User: The target is a GIY-YIG domain-containing protein: MPERLSDDLLAGFTSPVPYTVEAVAEAPRAPGVHVVLDGGTVIYVGRTGNLRSRLRQHLTGNRESSVLHEQVGQILDKQGPVASPHDIADWLGRREIRWQETDNPEGTKEALVLALKPRFNRQVPHPRR

The starting minibinder is: HSEREERRYELKVELWRLFMRYDDITTEMSDAQDKMARLAAQGEDRELYQRYAREYRRLKAERARVKAQIAEVEAQ

Computed backbone of the complex, before any changes:
Amino acid sequence: MPERLSDDLLAGFTSPVPYTVEAVAEAPRAPGVHVVLDGGTVIYVGRTGNLRSRLRQHLTGNRESSVLHEQVGQILDKQGPVASPHDIADWLGRREIRWQETDNPEGTKEALVLALKPRFNRQVPHPRR
Amino acid sequence: HSEREERRYELKVELWRLFMRYDDITTEMSDAQDKMARLAAQGEDRELYQRYAREYRRLKAERARVKAQIAEVEAQ
């Protein structure tokens, strides 16, 4: 996606910060949408009823409770032994997060997924020509 | 063959919807767990806690059904 479309879509979001436990502690315990970025590119969009709790869960939780944690784990599993939660957290910690508090997290997430087609949100298939 | 390509596209769209639903249910399960944890930490409203616990179990069962549907579509 063009960088300017991404800037417009994320205008209401916080500035990017490293995906660390310390940064997650700054997120509100409120509904919202968050994004995970790799080198400035949005790779995951999530919605939640509690931004702080969900951001922490993706980072330091487990594969059953986080699709993001699972998908990172699957990538790392192909590179060697089965990735531990610590390996997954380390990988995510080299990424950035941004969030936006909103009372419409579902609608905001859907719009961002359709527009940005993030790597870890499955993309809408295109008809073959 | 055009009909085979159209069917394959329809299956991919169905898979996309199922994966999105799986992620959404996982999020709702997380929200329910967060509410239960807060109620437990702050002194229980026993009835409200049990309501969230029931919702969590319902969501877990629905997520399992979605996972089975994903497997079924992927086998086609």
């Amino acid at each position: 996606m063009p960088e300017r479309l991404s800037d417009d879509l994320l205008a209401g979001f916080t500035s990017p910060v490293p995906y660390t436990v310390e940064a997650v502690a700054e997120a509100p315990r409120a509904p919202g949408v968050h994004v995970v970025l790799d080198g400035g590119t949005v790779i995951y969009v999530g919605r939640t009823g509690n931004l702080r709790s969900r951001l922490r869960q993706h980072l330091t939780g487990n594969r059953e409770s986080s699709v993001l944690h699972e998908q990172v784990g699957q990538i790392l599993d192909k590179q060697g032994p089965v990735a531990s939660p610590h390996d997954i957290a380390d990988w995510l910690g080299r990424r950035e997060i941004r969030w936006q508090e909103t009372d419409n997290p579902e609608g905001t997430k859907e719009a961002l997924v359709l527009a940005l087609k993030p790597r870890f949100n499955r993309q809408v298939p295109h008809p073959r020509r | 063959h055009s009909e085979r390509e159209e069917r394959r596209y329809e299956l991919k769209v169905e898979l996309w919807r199922l994966f999105m639903r799986y992620d959404d249910i996982t999020t709702e399960m997380s929200d329910a767990q967060d509410k239960m944890a807060r109620l437990a930490a702050q002194g229980e409203d026993r009835e409200l806690y049990q309501r969230y616990a029931r919702e969590y179990r319902r969501l877990k069962a629905e997520r399992a059904r979605v996972k089975a549907q994903i497997a079924e579509v992927e086998a086609q």

Where do they meet?

Advisor: The binder's first helix runs from the target's R122–P127 loop, past Y44, R47, K109 and the E64–V67 stretch, to N50, S53, R54 and Q57. Its second helix reaches target E64. All structures and binding outcomes here are computed predictions, with nothing measured. Each round is compared with the reference, the best design so far.

User: Binder F19 rests on target R122, M20 grazes target K109 and V113, and binder R63 salt-bridges target E64. After F19D/M20L/R63N, does predicted binding go down?

Advisor: Yes, it is predicted to fall, so the start remains the reference. D19 gains a salt bridge to target R122, but L20 makes no lasting contact and N63 keeps only a backbone hydrogen bond to target E64. The new charge pair may not repay those losses.

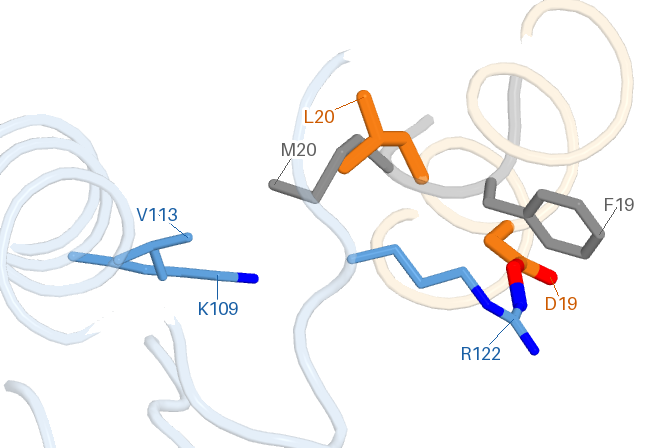
F19D/M20L near target K109, V113 and R122, with old side chains gray, new ones orange and target residues blue. Each close-up shows one of several predicted models, with close polar atoms joined by dashes; only those that persist from model to model count as bonds in the text.

User: Binder Y9 lies against target P125, H126 and P127. Would Y9V tighten or loosen the modelled grip?

Advisor: Neither, likely, and the reference stays. Valine falls short of the loop, and binder K12 and V13 leave target P125. New contacts from binder W16, F19 and M20 may compensate.

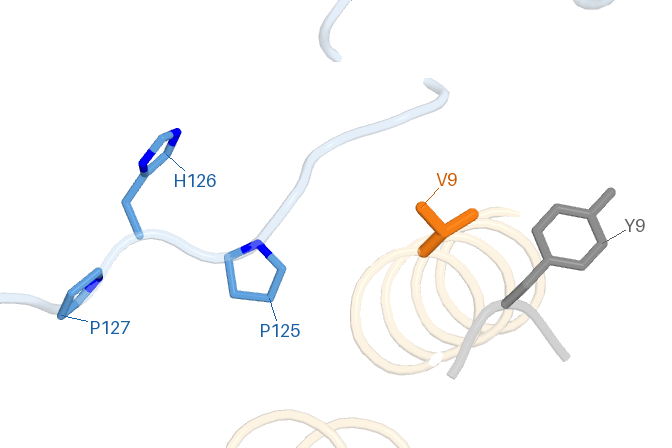
Y9V beside target P125, H126 and P127.

User: Binder F19 touches target R122, Y22 touches target V67, and D24 salt-bridges target R47 and K109. If the reference acquires F19N/Y22I/D24H, which way would binding move?

Advisor: Downward, by prediction, so these are dropped. N19 still meets target R122, but I22 loses contact and H24 only brushes target R47. Binder D23 also loses its bridge to target K109. Weaker charge pairing is a plausible cause, though no mutation is isolated.

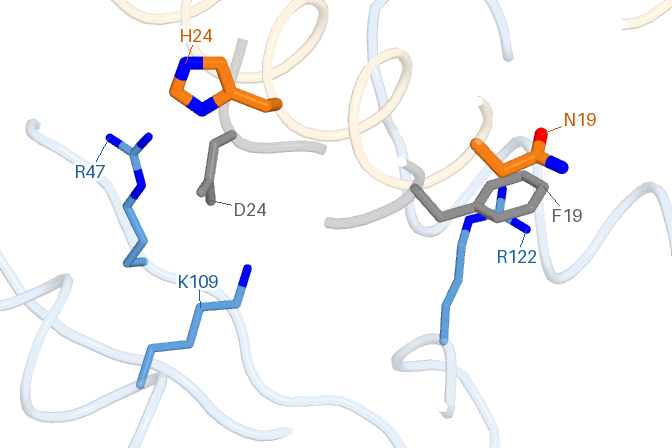
F19N/D24H with target R47, K109 and R122.

User: Binder Y9 and F19 lean on the target's R122–P127 loop, and D34 hydrogen-bonds to target N50 and S53. State how Y9F/F19D/D34F alters the interaction.

Advisor: The predicted interaction is greatly diminished, and the reference stands. The variant has no reliable modelled placement, so contacts cannot explain the loss.

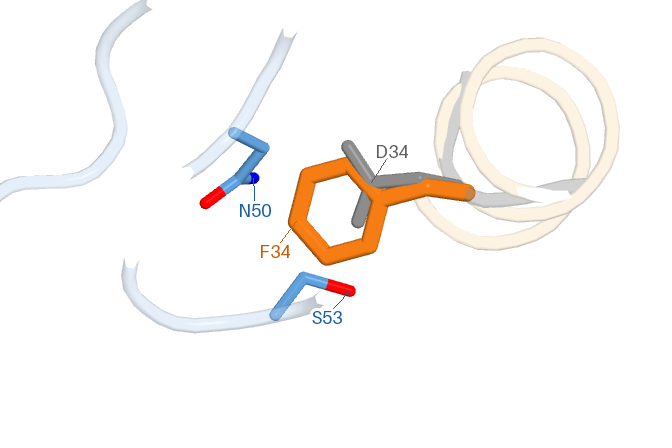
D34F near target N50 and S53, with the variant laid onto the reference's pose.

User: Binder D24 pairs with target R47 and K109. Does D24Q alone make the binder stick better?

Advisor: No, predicted binding is far worse, and D24 stays. No trustworthy bound arrangement emerges. Glutamine is polar but neutral, which suggests that this basic patch needs a negative charge opposite it.

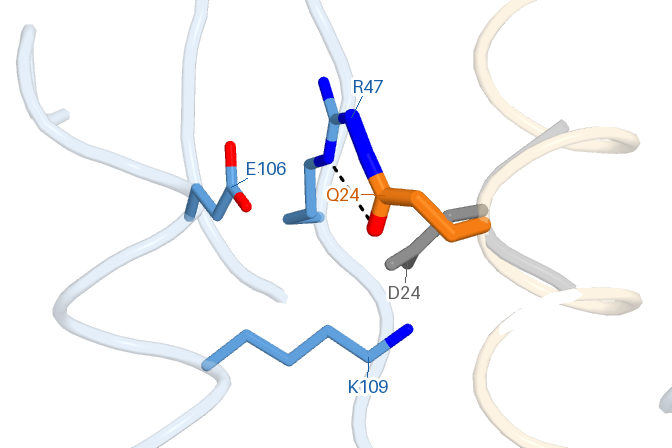
D24Q with target R47, E106 and K109.

User: Binder D23 contacts target Y44, V67 and K109, D34 bonds to target N50 and S53, and R38 skims target R29 and N50. After D23E/D34V/R38D, does binding go down?

Advisor: No, it is predicted to rise, and this becomes the reference. E23 keeps the aspartate's contacts, V34 rests on target N50 without hydrogen bonds, and D38 salt-bridges target R29. Turning a like charge into an opposite one plausibly helps, but the credit belongs to the set.

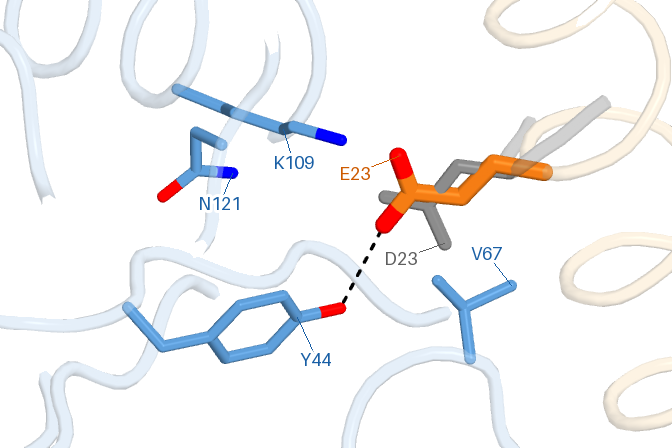
D23E among target Y44, V67, K109 and N121.

User: Binder T26 sits against target S65. Would T26L tighten or loosen the grip?

Advisor: Tighten it, the prediction says, and L26 is carried forward. Leucine reaches both S65 and S66 of the target. Fuller packing by the longer side chain probably outweighs the loss of binder R63's salt bridge to target E64.

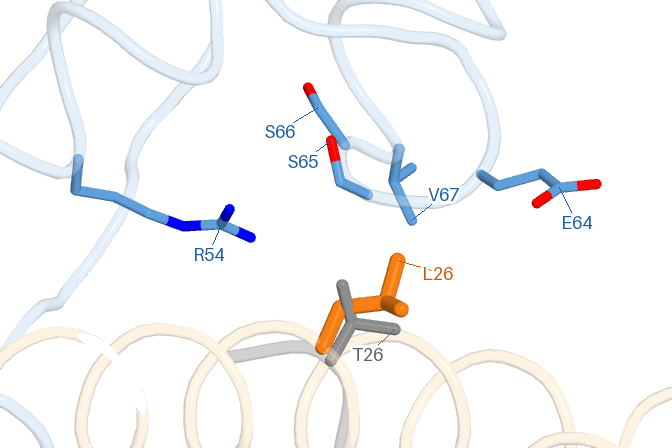
T26L beside target R54 and E64–V67.

User: Binder D31 hydrogen-bonds to the backbone of target G49. If the reference acquires D31N, which way would binding move?

Advisor: Probably nowhere: predicted binding is flat, and D31 stays. Asparagine makes the same bond, so the charge appears dispensable here.

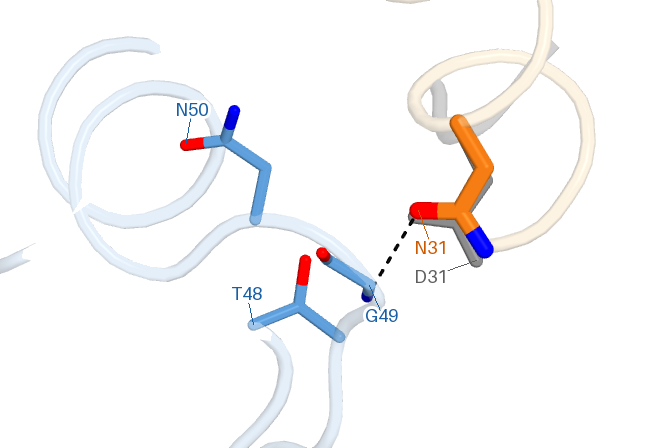
D31N with target T48, G49 and N50.

User: Binder Y9 covers target P125–P127, S30 touches target R54 and bonds to Q57, and D31 bonds to target G49. State how Y9F/S30V/D31A alters the interaction.

Advisor: The computed interaction is sharply diminished, so the reference holds. F9 keeps the loop contacts, but V30 merely touches target Q57, A31 disengages, and binder T27 and V34 lose packing. The likely cost is removing the hydrogen-bonding groups at 30 and 31, which face a polar surface.

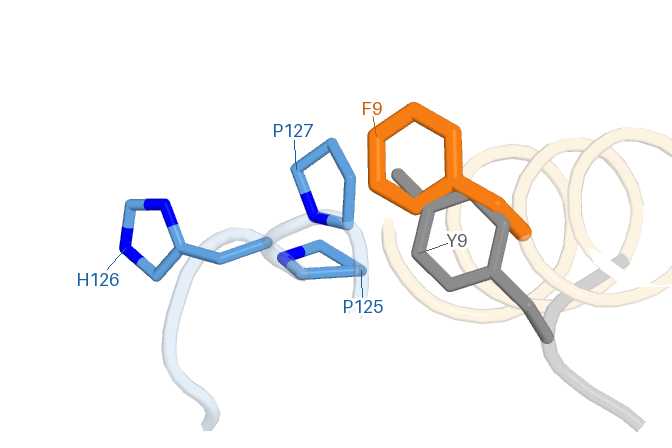
Y9F against target P125, H126 and P127.

User: Binder R8 sits near the like charge of target R128. Does R8Q make the binder stick better?

Advisor: No, predicted binding stays roughly where it was, and R8 remains. Q8 has no stable partner. Any repulsion at this edge is probably too weak to matter.

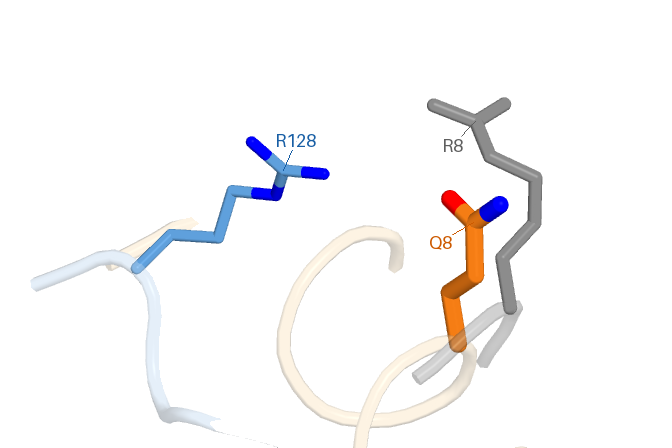
R8Q near target R128.

User: Binder W16 lies along target R122–P125, F19 on target R122, and S30 against target R54 and Q57. After W16Y/F19H/S30N, does binding go down?

Advisor: No, modelled binding goes up, giving a new reference. Y16 covers the same stretch, H19 adds a hydrogen bond to target R122, and N30 bonds to both S53 and Q57 of the target. Adding polar bonds while preserving packing may explain the gain, though the individual shares are unknown.

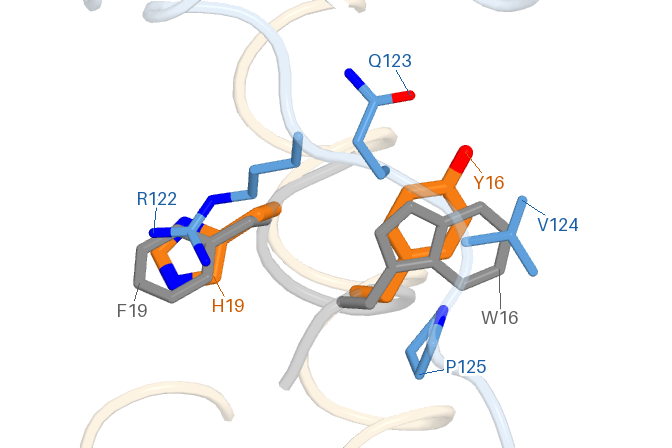
W16Y/F19H along target R122–P125.

User: Binder Y16 and H19 hold that loop, while N30 bonds to target S53 and Q57. Would Y16L/H19W/N30S tighten or loosen the grip?

Advisor: Loosen it greatly, by prediction, so none is kept. L16 reaches only target V124 and P125, W19 lacks the hydrogen bond to target R122, and S30 loses target S53. Less loop coverage and missing polar bonds probably combine.

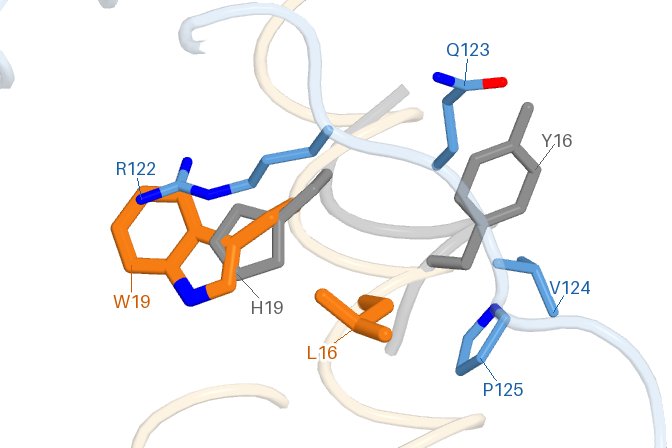
Y16L/H19W along target R122–P125.

User: Binder V34 now only grazes target R29, N50 and S53. If the reference acquires V34A, which way would binding move?

Advisor: It is expected to stay flat, and V34 remains. Alanine settles against target N50, suggesting that valine's extra bulk contributes little.

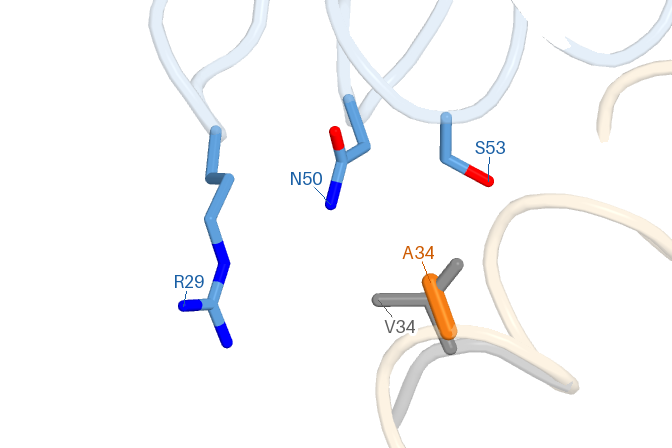
V34A near target R29, N50 and S53.

User: Binder H19 bonds to target R122, L26 covers target S65 and S66, and binder R63 again salt-bridges target E64. State how H19L/L26K/R63V alters the interaction.

Advisor: The predicted interaction is much diminished, leaving the reference unchanged. L19 touches target R122 without bonding, K26 trades its packing for a backbone hydrogen bond to target E64, and V63 loses contact. Any of these could contribute.

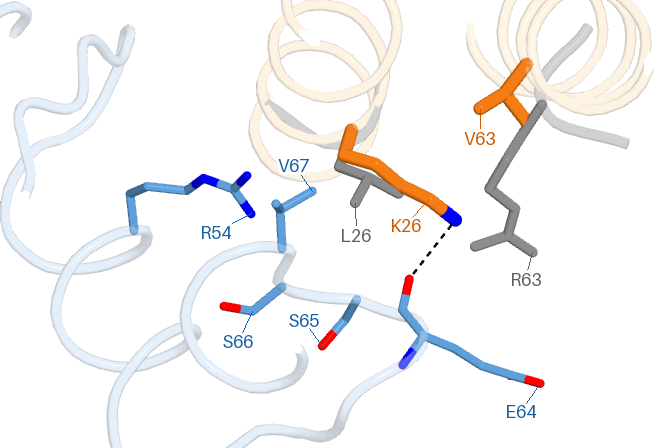
L26K/R63V with target R54 and E64–V67.

User: Binder H19 bonds to target R122, N30 to target S53 and Q57, and binder R63 pairs with target E64. Does H19D/N30Q/R63H make the binder stick better?

Advisor: No, computed binding is far worse, and the set is discarded. D19 salt-bridges target R122, Q30 keeps its packing but bonds only to target S53's backbone, and H63 hardly reaches target E64. Glutamine may be too long for asparagine's bonding geometry, and again a bridge from 19 fails to rescue a combination.

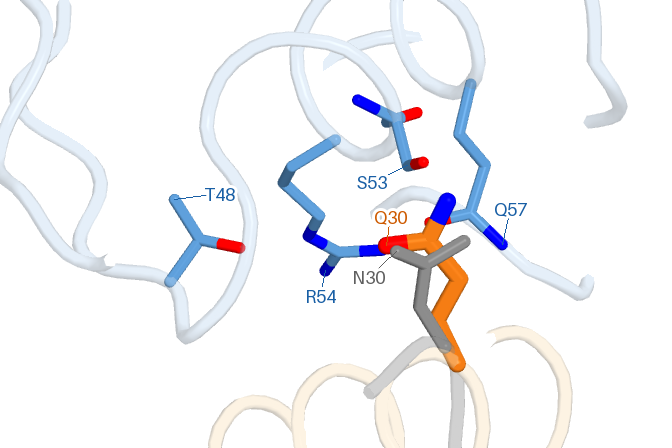
N30Q among target T48, S53, R54 and Q57.

User: Binder T27 touches target T48 and hydrogen-bonds to target R54. After T27Q, does binding go down?

Advisor: No, it is predicted to stay level, and T27 stays. Q27 gives up those interactions but lies against target R54, perhaps an even trade.

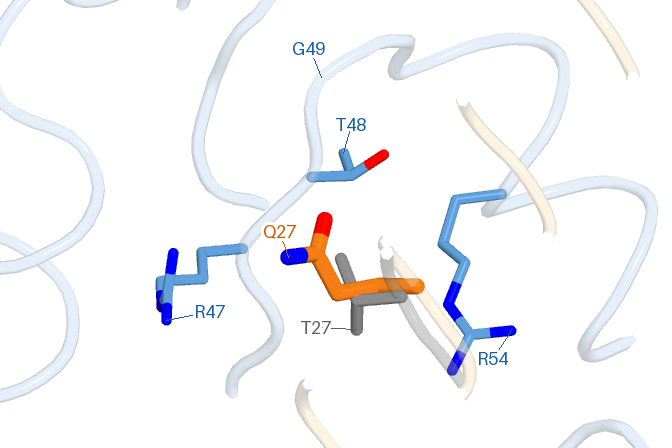
T27Q with target R47, T48, G49 and R54.

User: Binder E5 brushes target R128, D24 salt-bridges target R47, and L26 covers target S65 and S66. Would E5D/D24Y/L26D tighten or loosen the grip?

Advisor: Loosen it severely in the model, so the reference stands. D5 gains a bridge to target R128, but Y24 only rests on target R47 and D26 loses target S66. Given D24Q and T26L, the lost charge at 24 and packing at 26 are likely causes.

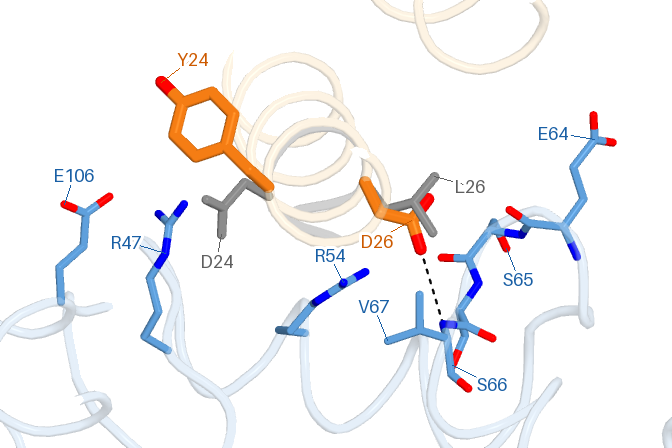
D24Y/L26D near target R47, R54, E64–V67 and E106.

User: Binder Y16 lines target R122–P125, L26 meets target S65 and S66, and D38 pairs with target R29. If the reference acquires Y16W/L26T/D38E, which way would binding move?

Advisor: Steeply downward, by prediction, and these are not kept. W16 covers the same residues, but T26 loses target S66, E38 loses the bridge to target R29, and binder N30 no longer bonds to target S53. Undoing T26L probably hurts, and the acid's length at 38 may matter too.

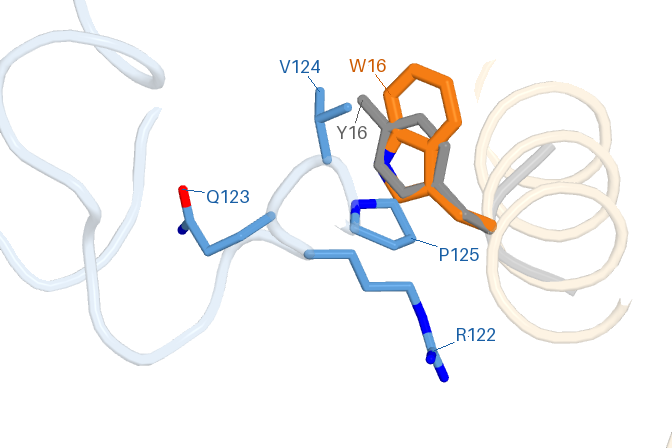
Y16W along target R122–P125.

User: Which design is best overall?

Advisor: The one carrying W16Y/F19H/D23E/T26L/S30N/D34V/R38D, which has a confidently modelled interface and is predicted to bind far better than the start: HSEREERRYELKVELYRLHMRYEDILTEMNDAQVKMADLAAQGEDRELYQRYAREYRRLKAERARVKAQIAEVEAQ

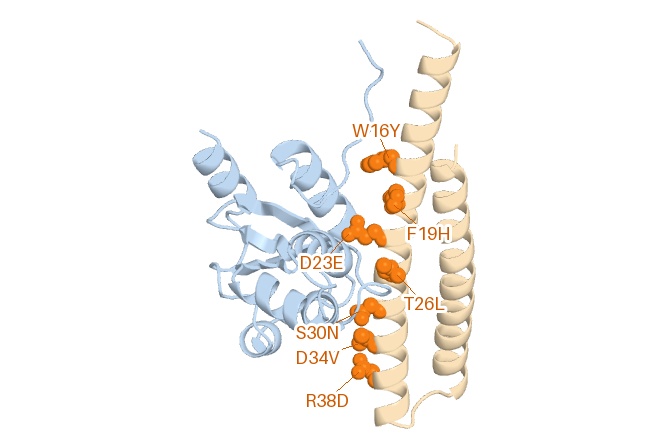
The final complex, with the target pale blue, the binder pale orange and side chains that differ from the start as orange spheres.

User: What does this target want from a binder?

Advisor: The predictions favor a helix that offers acids to the target's basic residues and packs closely against its loops. Single mutations give the clearest evidence: a negative charge at binder 24, facing target R47, and leucine at 26, against target S65 and S66.

Combined mutations suggest an aromatic ring at binder 16 along target R122–P125, histidine at 19 bonding to target R122, and asparagine at 30 linking target S53 and Q57. They also support an acid at 23 for target Y44 and K109, aspartate at 38 for target R29, and arginine at 63 for target E64. Binder 31 seems to need a hydrogen bond to target G49 more than a charge, while 8, 9, 27 and 34 tolerate the single mutations tried.

The predictions argue against neutralizing 24 or shortening 26 and, less certainly, against a charge at 26, aspartate at 19, or nonpolar side chains at 30 and 31. A new salt bridge is no guarantee of better predicted binding when these central contacts are given up.